Interviewer: The target is a bacterial cupin: MAEERRFKITDFADIPAVPCPCGMSRRAFAESSGGRISFHVVEISTDARMHYHKNHIEIYYILEGSGFLEVDGEKTAVKPGMSILIKEYCRHRSVGKLKIVNVSLPAFDPEDEWFD

The starting antibody Fv, numbered sequentially along each chain, is: VH: DVQLQESGPSLVKPSQTLSLTCSVTGDLKSFLGVSWIRKFPGNRLEYMGYVLYSGDIDYNPSLKSRISITRDTSKNQYYLDLNSVTTEDTATYYCANEYLDYWGQGTLVTVSA VL: DIVLTQSPATLSVTPGNSVSLSCRASQSIINFLHWYQQKSHESPRLLIKFASTLESGIPSRFSGSGSGTDFTLSINSVETEDFGMYFCQQAIKLPFTFGGGTKLEIK

Structure prediction before any mutation:
Amino acid sequence: MAEERRFKITDFADIPAVPCPCGMSRRAFAESSGGRISFHVVEISTDARMHYHKNHIEIYYILEGSGFLEVDGEKTAVKPGMSILIKEYCRHRSVGKLKIVNVSLPAFDPEDEWFD
Amino acid sequence: DVQLQESGPSLVKPSQTLSLTCSVTGDLKSFLGVSWIRKFPGNRLEYMGYVLYSGDIDYNPSLKSRISITRDTSKNQYYLDLNSVTTEDTATYYCANEYLDYWGQGTLVTVSA
Amino acid sequence: DIVLTQSPATLSVTPGNSVSLSCRASQSIINFLHWYQQKSHESPRLLIKFASTLESGIPSRFSGSGSGTDFTLSINSVETEDFGMYFCQQAIKLPFTFGGGTKLEIK
């Protein structure tokens, strides 16, 4: 059996957008990383419901737009170039029109989304 | 360009509700919503809160029991209601966009018997 | 709430000289500090965004510096139209808060 390449290159323009609660998402790398990460480019157009994850951390990187990130009861303004680490159990949601990178470690699990 | 204009009464009696309107015109492509700010005599500025076009709201905790900020997206109008006013609410009231990049001209509201 | 302390309260200057205005935050606001000018009978005008970014249409004699808790607005060669009030505002955490202002007046 030939070994797979030790890298993967993806142009997100080629990935179909799918609906998510806050807008539209393009996703990669969950399967090809063996479930270790998933990488999302998310266009946020609807204020998301406050939620948290029990078994994942997330990293947001703001690509475009303006808005707020509500994190454990604090609303913080965000701008392009900011990066935000969201640890397990941290309540969070985005507010406003934003385009972000969201990296999940381990890979996104739709069953690991909890609400108060 | 986005333009903001405050309107409403210039005189309000104590214990009444102060009601103001912010009318928004221009290119609203990047516009998220309206914040309200007031400037007291003596040059102290206070952020009052916002409402976004989506309906999201955030109020200054100092005003939370008395303030309501609402909007009518079909008219591009945003409203401030401040209940149970006292003379200490006398101020110039401004509306601005969500990040305070651009402000209306302001309207002085005097609370007096 | 994040407290912003501006100093001095009043700054008297002869046109042509340069000045610096100070704003200090009670906790780190990274670079989320904006500077506004307000002249008599006008609304506040945004001068500097994010500590150091000059807003479009603002003369280059204005500049901003600082990060964390200590911020400075500098005016190189003050002109007569620059007299008025200057406010800093933290933009990182709601509720947004403002400094008490610095009055720039003619000496």

Designer: All structures and binding changes here are computational predictions, not observations.

Interviewer: What do heavy-chain p.Leu52Lys and light-chain p.Ile92Val do to the strength of the complex?

Designer: They are predicted to weaken it greatly. Heavy-chain Leu52, in CDR-H2, only grazes target Val95, while light-chain Ile92, in CDR-L3, shares a backbone hydrogen bond with target Ala77. The variant cannot be placed reliably on the target, so contacts cannot explain the loss. The starting design stays.

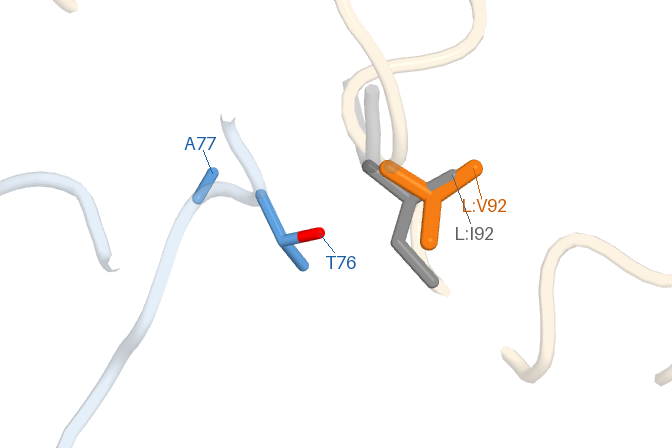
Light-chain p.Ile92Val, overlaid on the earlier pose, with the old side chain gray, the new one orange, and target Thr76 and Ala77 blue. Dashes in these pictures mark polar contacts in a single prediction; the text follows the consensus of the predictions, so the two can differ.

Interviewer: Is heavy-chain p.Phe31Gly with light-chain p.Phe50Arg an improvement?

Designer: No, it is a large predicted step backward, with no dependable binding geometry. Heavy-chain Phe31, in CDR-H1, has no lasting contact, but light-chain Phe50, in CDR-L2, rests against target Lys79. Arginine would bring positive charge near that lysine, and glycine may loosen CDR-H1.

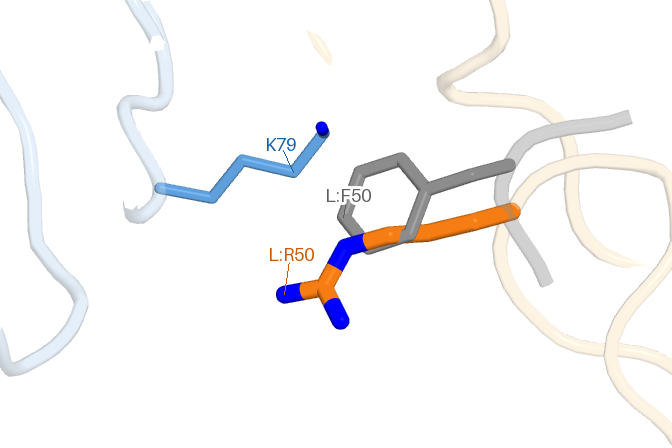
Light-chain p.Phe50Arg with target Lys79.

Interviewer: Could heavy-chain p.Tyr50Val and p.Tyr99Gln boost binding?

Designer: No, they are expected to reduce it. In CDR-H2, valine loses the tyrosine's packing against target Phe68 and hydrogen bond to target Lys75. In CDR-H3, glutamine keeps contact with target Gly67 and Phe68 but gives up Ser66, Ala77 and Val78. The backbone bond from heavy-chain Ile57 to target Lys75 also goes.

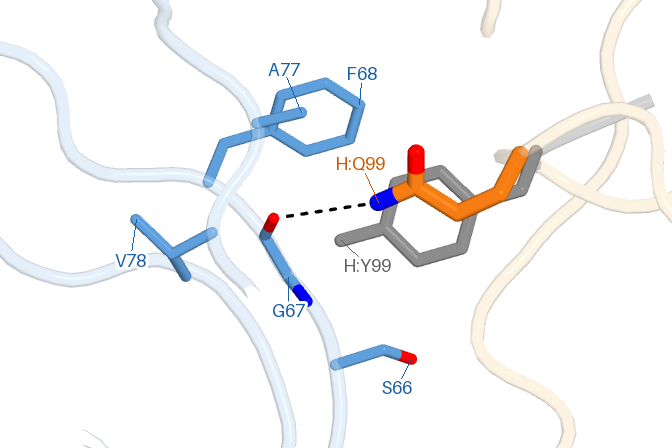
Heavy-chain p.Tyr99Gln with target Ser66, Gly67, Phe68, Ala77 and Val78.

Interviewer: Is heavy-chain p.Asp58Ala with light-chain p.Ile92Gly predicted to improve on the best design so far?

Designer: No, it falls far behind. Alanine cannot form the salt bridge that heavy-chain Asp58 makes with target Lys75, and glycine may slacken the backbone that pairs with target Ala77. Both are inferences, since the variant's placement is uncertain.

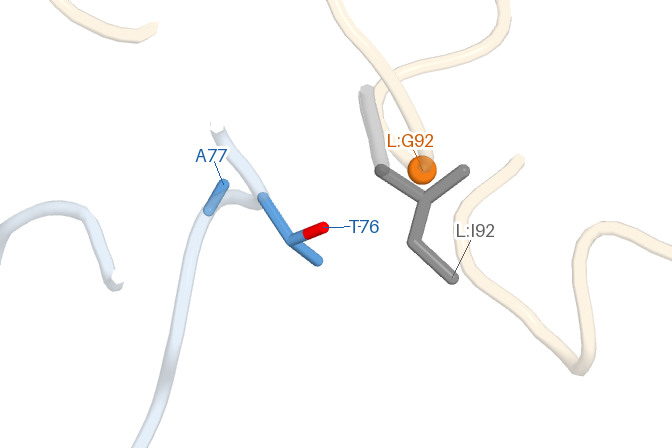
Light-chain p.Ile92Gly with target Thr76 and Ala77.

Interviewer: Are heavy-chain p.Glu98Thr and p.Asp101Glu bad news for binding?

Designer: No, good news: predicted binding rises, and both CDR-H3 replacements carry forward. Heavy-chain Glu98 only brushes target Ser66 and Phe68, whereas threonine settles against Phe68, whose ring may prefer an uncharged neighbor. Position 101 makes no stable contact either way. Light-chain Ile92 gains contact with target Thr76, although heavy-chain Tyr99 lets go of target Ala77 and Val78.

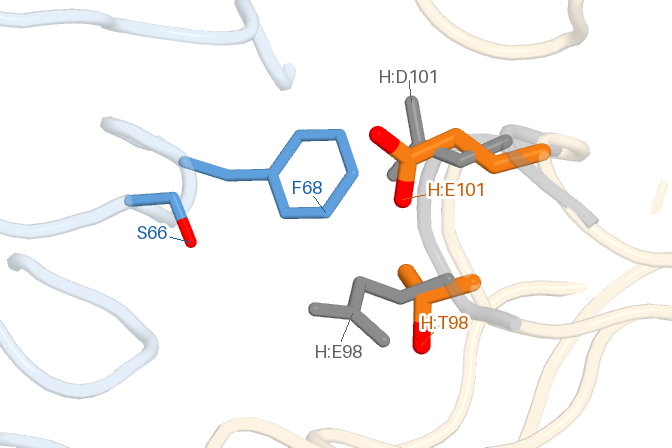
Heavy-chain p.Glu98Thr and p.Asp101Glu with target Ser66 and Phe68.

Interviewer: Will the variant with heavy-chain p.Ile57Pro and light-chain p.Leu94Trp bind worse?

Designer: Yes, far worse in the prediction, and no trustworthy pose emerges. Both original residues start out hydrogen-bonded to target Lys75 through their backbones, and the leucine also touches target Phe68. Proline may distort CDR-H2, and tryptophan may be too bulky for this CDR-L3 site.

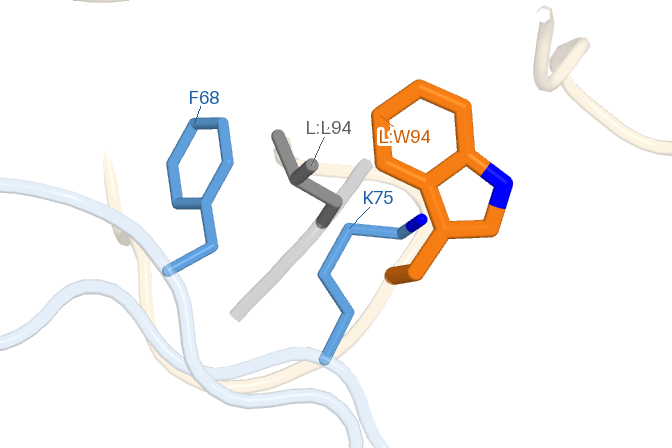
Light-chain p.Leu94Trp with target Phe68 and Lys75.

Interviewer: What do light-chain p.Ile30Leu and p.Ile92Leu do to the complex?

Designer: They are computed to strengthen it, and both are kept. Position 30 stays off the target, while leucine at 92 preserves the packing against target Thr76 and the backbone bond to Ala77. Heavy-chain Tyr53 even loses a hydrogen bond to target Lys97, so the contacts leave this gain unexplained.

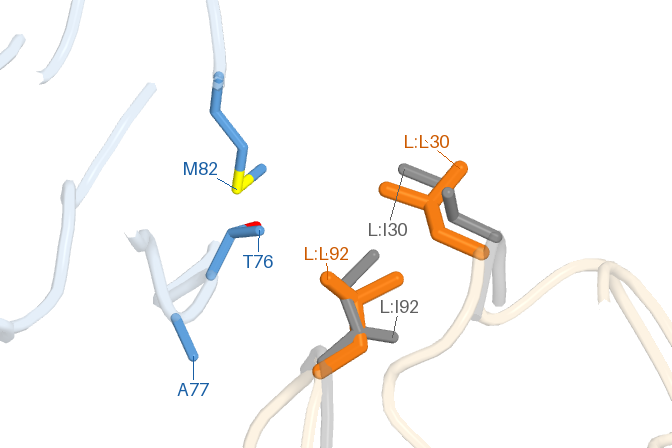
Light-chain p.Ile92Leu and p.Ile30Leu with target Thr76, Ala77 and Met82.

Interviewer: Is heavy-chain p.Leu32Tyr with light-chain p.Leu30Asp an improvement over the best design so far?

Designer: No, modelled binding drops sharply. Tyrosine meets target Gly96 as leucine did, and the aspartate finds no partner. Heavy-chain Thr98 slips off target Phe68, but that hardly explains so large a drop.

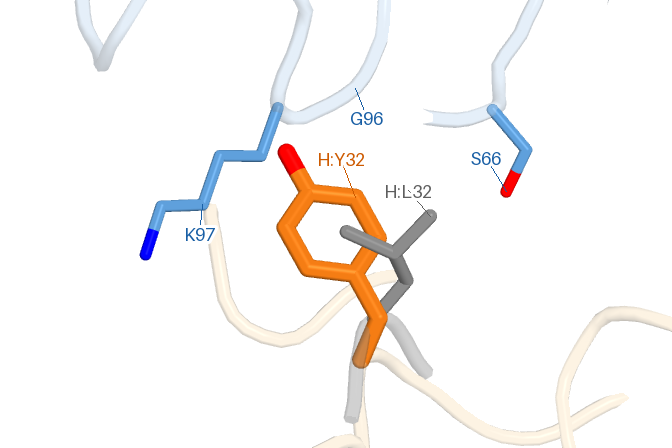
Heavy-chain p.Leu32Tyr with target Ser66, Gly96 and Lys97.

Interviewer: Could heavy-chain p.Phe31Asn and light-chain p.Leu92Arg boost affinity?

Designer: No, they are predicted to lower it. Asparagine loses the phenylalanine's faint contact with target Lys97. Arginine keeps the backbone bond to target Ala77 but exchanges packing against Thr76 for hydrogen bonds. Polar groups must shed water to pair up, so extra hydrogen bonds need not pay off.

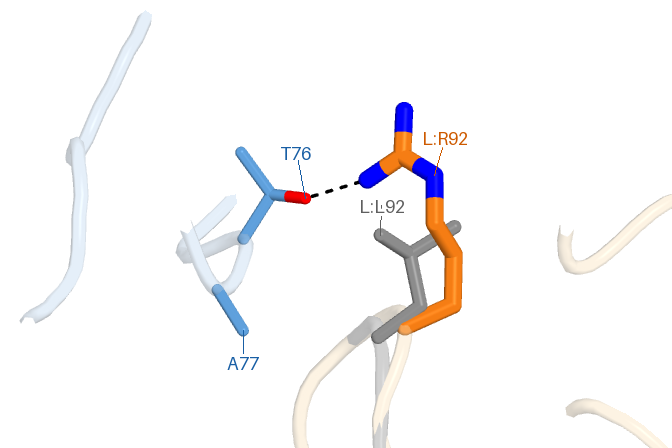
Light-chain p.Leu92Arg with target Thr76 and Ala77.

Interviewer: Is heavy-chain p.Tyr99Leu with light-chain p.Asn31Asp predicted to be an improvement?

Designer: Yes, and it becomes the best design so far. In CDR-L1, asparagine scarcely reaches target Lys79, whereas aspartate forms a salt bridge with it. Leucine drops the tyrosine's contacts with target Ser66 and Gly67 but stays against Phe68. Heavy-chain Phe31 also gains a backbone bond to target Lys97, and light-chain Phe32 reaches target Val78. The charge pairing plausibly helps, though neither replacement appears alone.

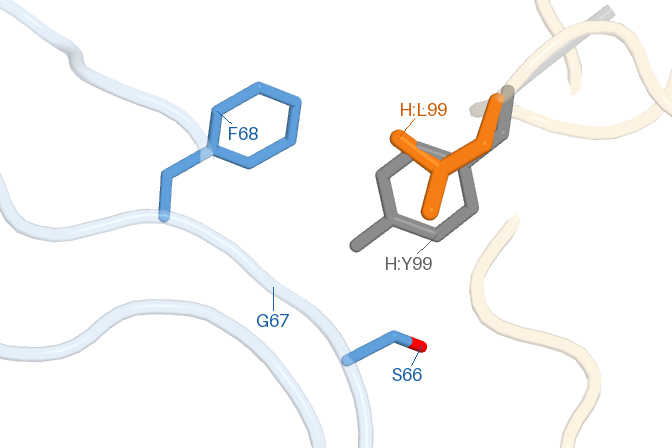
Heavy-chain p.Tyr99Leu with target Ser66, Gly67 and Phe68.

Interviewer: Are heavy-chain p.Thr98Gly and light-chain p.Phe96Asn bad news?

Designer: Yes, computed binding suffers badly. Threonine and phenylalanine both lie against target Phe68, and neither successor does. Heavy-chain Leu99 loses that ring too, while heavy-chain Phe31 and Tyr53 lose contacts with target Lys97. Stripping the nonpolar cover from the ring is a likely cause.

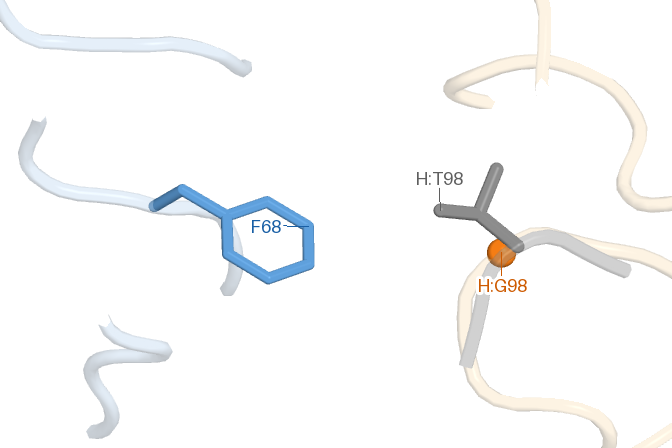
Heavy-chain p.Thr98Gly with target Phe68.

Interviewer: Will the variant with heavy-chain p.Asp58Gln and light-chain p.Phe96Tyr bind worse?

Designer: Yes, it is expected to bind much worse. Neutral glutamine reduces the salt bridge with target Lys75 to a hydrogen bond, and heavy-chain Ile57 loses its bond to that lysine. CDR-H1 also loses contacts with target Lys97. Tyrosine still meets target Phe68, so the missing charge is a suspect, although the added hydroxyl could also cost something.

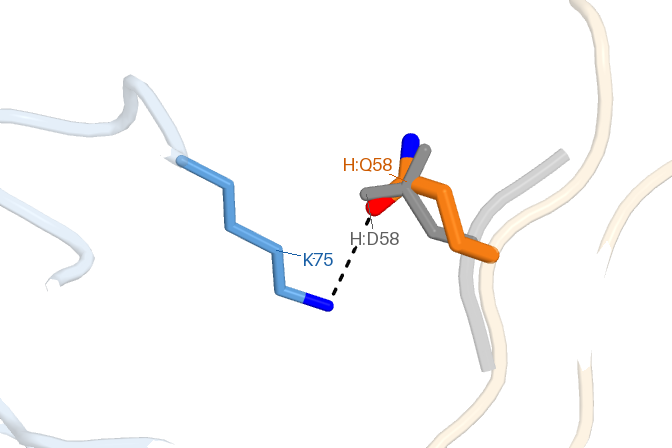
Heavy-chain p.Asp58Gln with target Lys75.

Interviewer: What do heavy-chain p.Asp56Glu and light-chain p.Asp31Ala do to binding strength?

Designer: They weaken it, according to the prediction. Glutamate retains the salt bridges to target Lys75 and Arg93 and touches Val95, while trading one acidic target neighbor, Asp47, for another, Glu70. Alanine abandons the salt bridge to target Lys79, which fits the idea that this pairing helps.

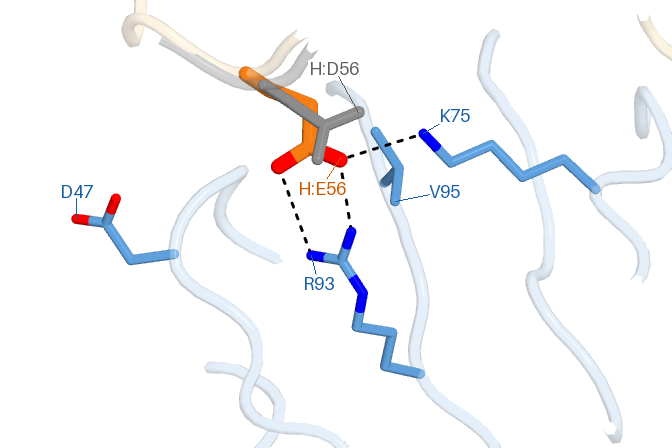
Heavy-chain p.Asp56Glu with target Asp47, Lys75, Arg93 and Val95.

Interviewer: Is heavy-chain p.Asp56Glu an improvement when paired with light-chain p.Leu92Ile?

Designer: No, it is a predicted step backward. Glutamate keeps the same salt bridges and stays near target Asp47, and isoleucine keeps leucine's contacts, but heavy-chain Ile57 loses its bond to target Lys75. Both glutamate variants fall behind, suggesting that the shorter aspartate fits better, though each carries another replacement.

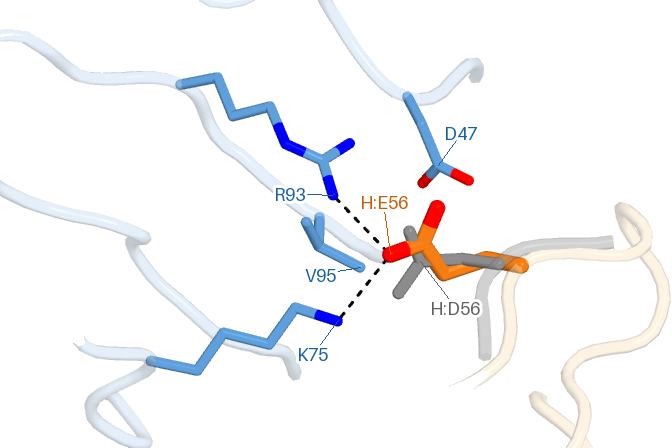
Heavy-chain p.Asp56Glu beside target Asp47, Lys75, Arg93 and Val95.

Interviewer: Could heavy-chain p.Phe31Leu and light-chain p.Phe32Leu boost binding?

Designer: No, they are expected to reduce it. Light-chain Phe32 spans target Ala77, Val78, Lys79 and Met82, whereas leucine reaches only Lys79 and Met82, so a broad ring seems to suit this patch. The heavy-chain leucine merely skims target Lys97, without the earlier backbone bond.

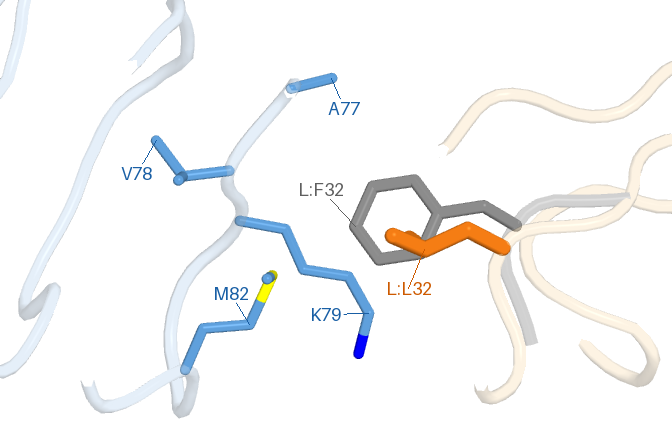
Light-chain p.Phe32Leu with target Ala77, Val78, Lys79 and Met82.

Interviewer: Is heavy-chain p.Tyr50Val with light-chain p.Phe96Val predicted to beat the best design so far?

Designer: No, it falls behind. Both aromatic side chains press against target Phe68, and the tyrosine also hydrogen-bonds to target Lys75. Neither valine holds a contact, which suggests that these positions need reach as well as nonpolar character.

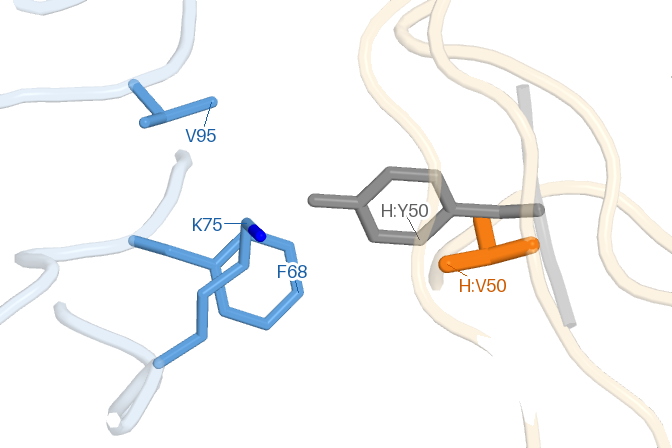
Heavy-chain p.Tyr50Val with target Phe68, Lys75 and Val95.

Interviewer: Are heavy-chain p.Leu32Val and light-chain p.Leu92Phe bad news for binding?

Designer: Yes, modelled binding suffers. The shorter valine keeps target Lys97 but no longer reaches Gly96. Heavy-chain Lys29 and Phe31 lose their backbone bonds to target Lys97, and heavy-chain Thr98 leaves target Phe68. Phenylalanine preserves the light-chain leucine's contacts, so the visible losses lie in the heavy chain.

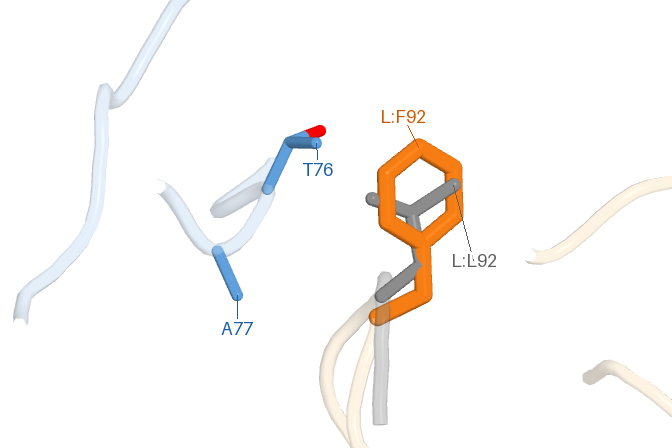
Light-chain p.Leu92Phe with target Thr76 and Ala77.

Interviewer: Will the variant with heavy-chain p.Leu32Phe and light-chain p.Leu94Tyr bind worse?

Designer: Yes, it is predicted to bind far worse. The heavy-chain contact shifts from target Gly96 and Lys97 to Val95 and Gly96. Tyrosine gains a backbone bond with target Lys75 but loses Phe68, and heavy-chain Asp56 and Ile57 both release that lysine. The larger rings may push neighboring contacts out of alignment.

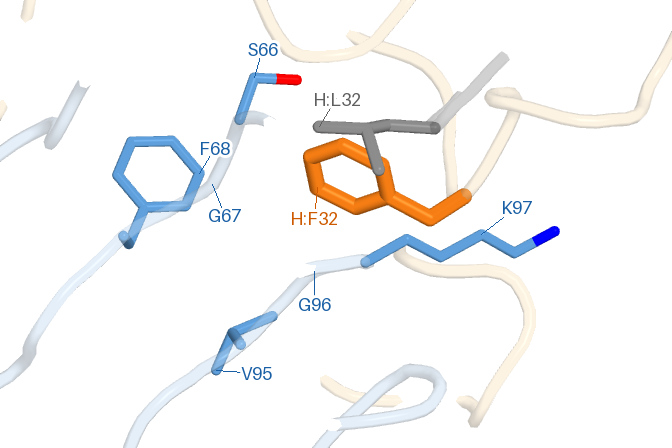
Heavy-chain p.Leu32Phe with target Ser66, Gly67, Phe68, Val95, Gly96 and Lys97.

Interviewer: Which design is best overall?

Designer: The one carrying heavy-chain p.Glu98Thr, p.Tyr99Leu and p.Asp101Glu with light-chain p.Ile30Leu, p.Asn31Asp and p.Ile92Leu. It is predicted to bind far better than the starting design, and its interface is modelled with confidence.

Its sequence is: VH: DVQLQESGPSLVKPSQTLSLTCSVTGDLKSFLGVSWIRKFPGNRLEYMGYVLYSGDIDYNPSLKSRISITRDTSKNQYYLDLNSVTTEDTATYYCANTLLEYWGQGTLVTVSA VL: DIVLTQSPATLSVTPGNSVSLSCRASQSILDFLHWYQQKSHESPRLLIKFASTLESGIPSRFSGSGSGTDFTLSINSVETEDFGMYFCQQALKLPFTFGGGTKLEIK

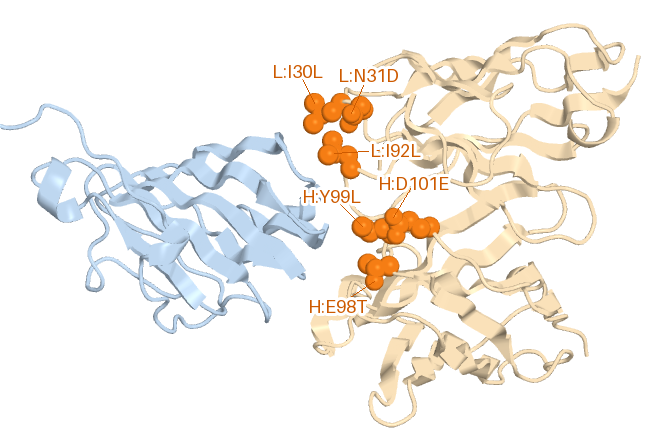
The whole final complex, with the target pale blue, the binder pale orange, and side chains that differ from the start as orange spheres.

Interviewer: What does this target want from a binder?

Designer: The predictions favor uncharged packing around target Phe68, supplied by aromatic heavy-chain Tyr50 and light-chain Phe96, together with heavy-chain Thr98 and Leu99 and light-chain Leu94. They also favor complementary charges: heavy-chain Asp56 and Asp58 at target Lys75, with the former also bridging to target Arg93, light-chain Asp31 at target Lys79, and light-chain Lys93 at target Glu74.

Around these, the preferred design keeps the rings of light-chain Phe32 and Phe50 against target Lys79. Medium-sized nonpolar side chains suit two other sites: heavy-chain Leu32 against target Gly96 and Lys97, and light-chain Leu92 against target Thr76. Backbone hydrogen bonds from the binder reach target Lys75, Ala77 and Lys97.

Because the replacements come in pairs, each single-position preference is an inference. Taken together, the predictions argue against shrinking the contacting aromatics, neutralizing the paired aspartates, putting rings at heavy-chain 32 or light-chain 94, and introducing glycine or proline into the binding loops.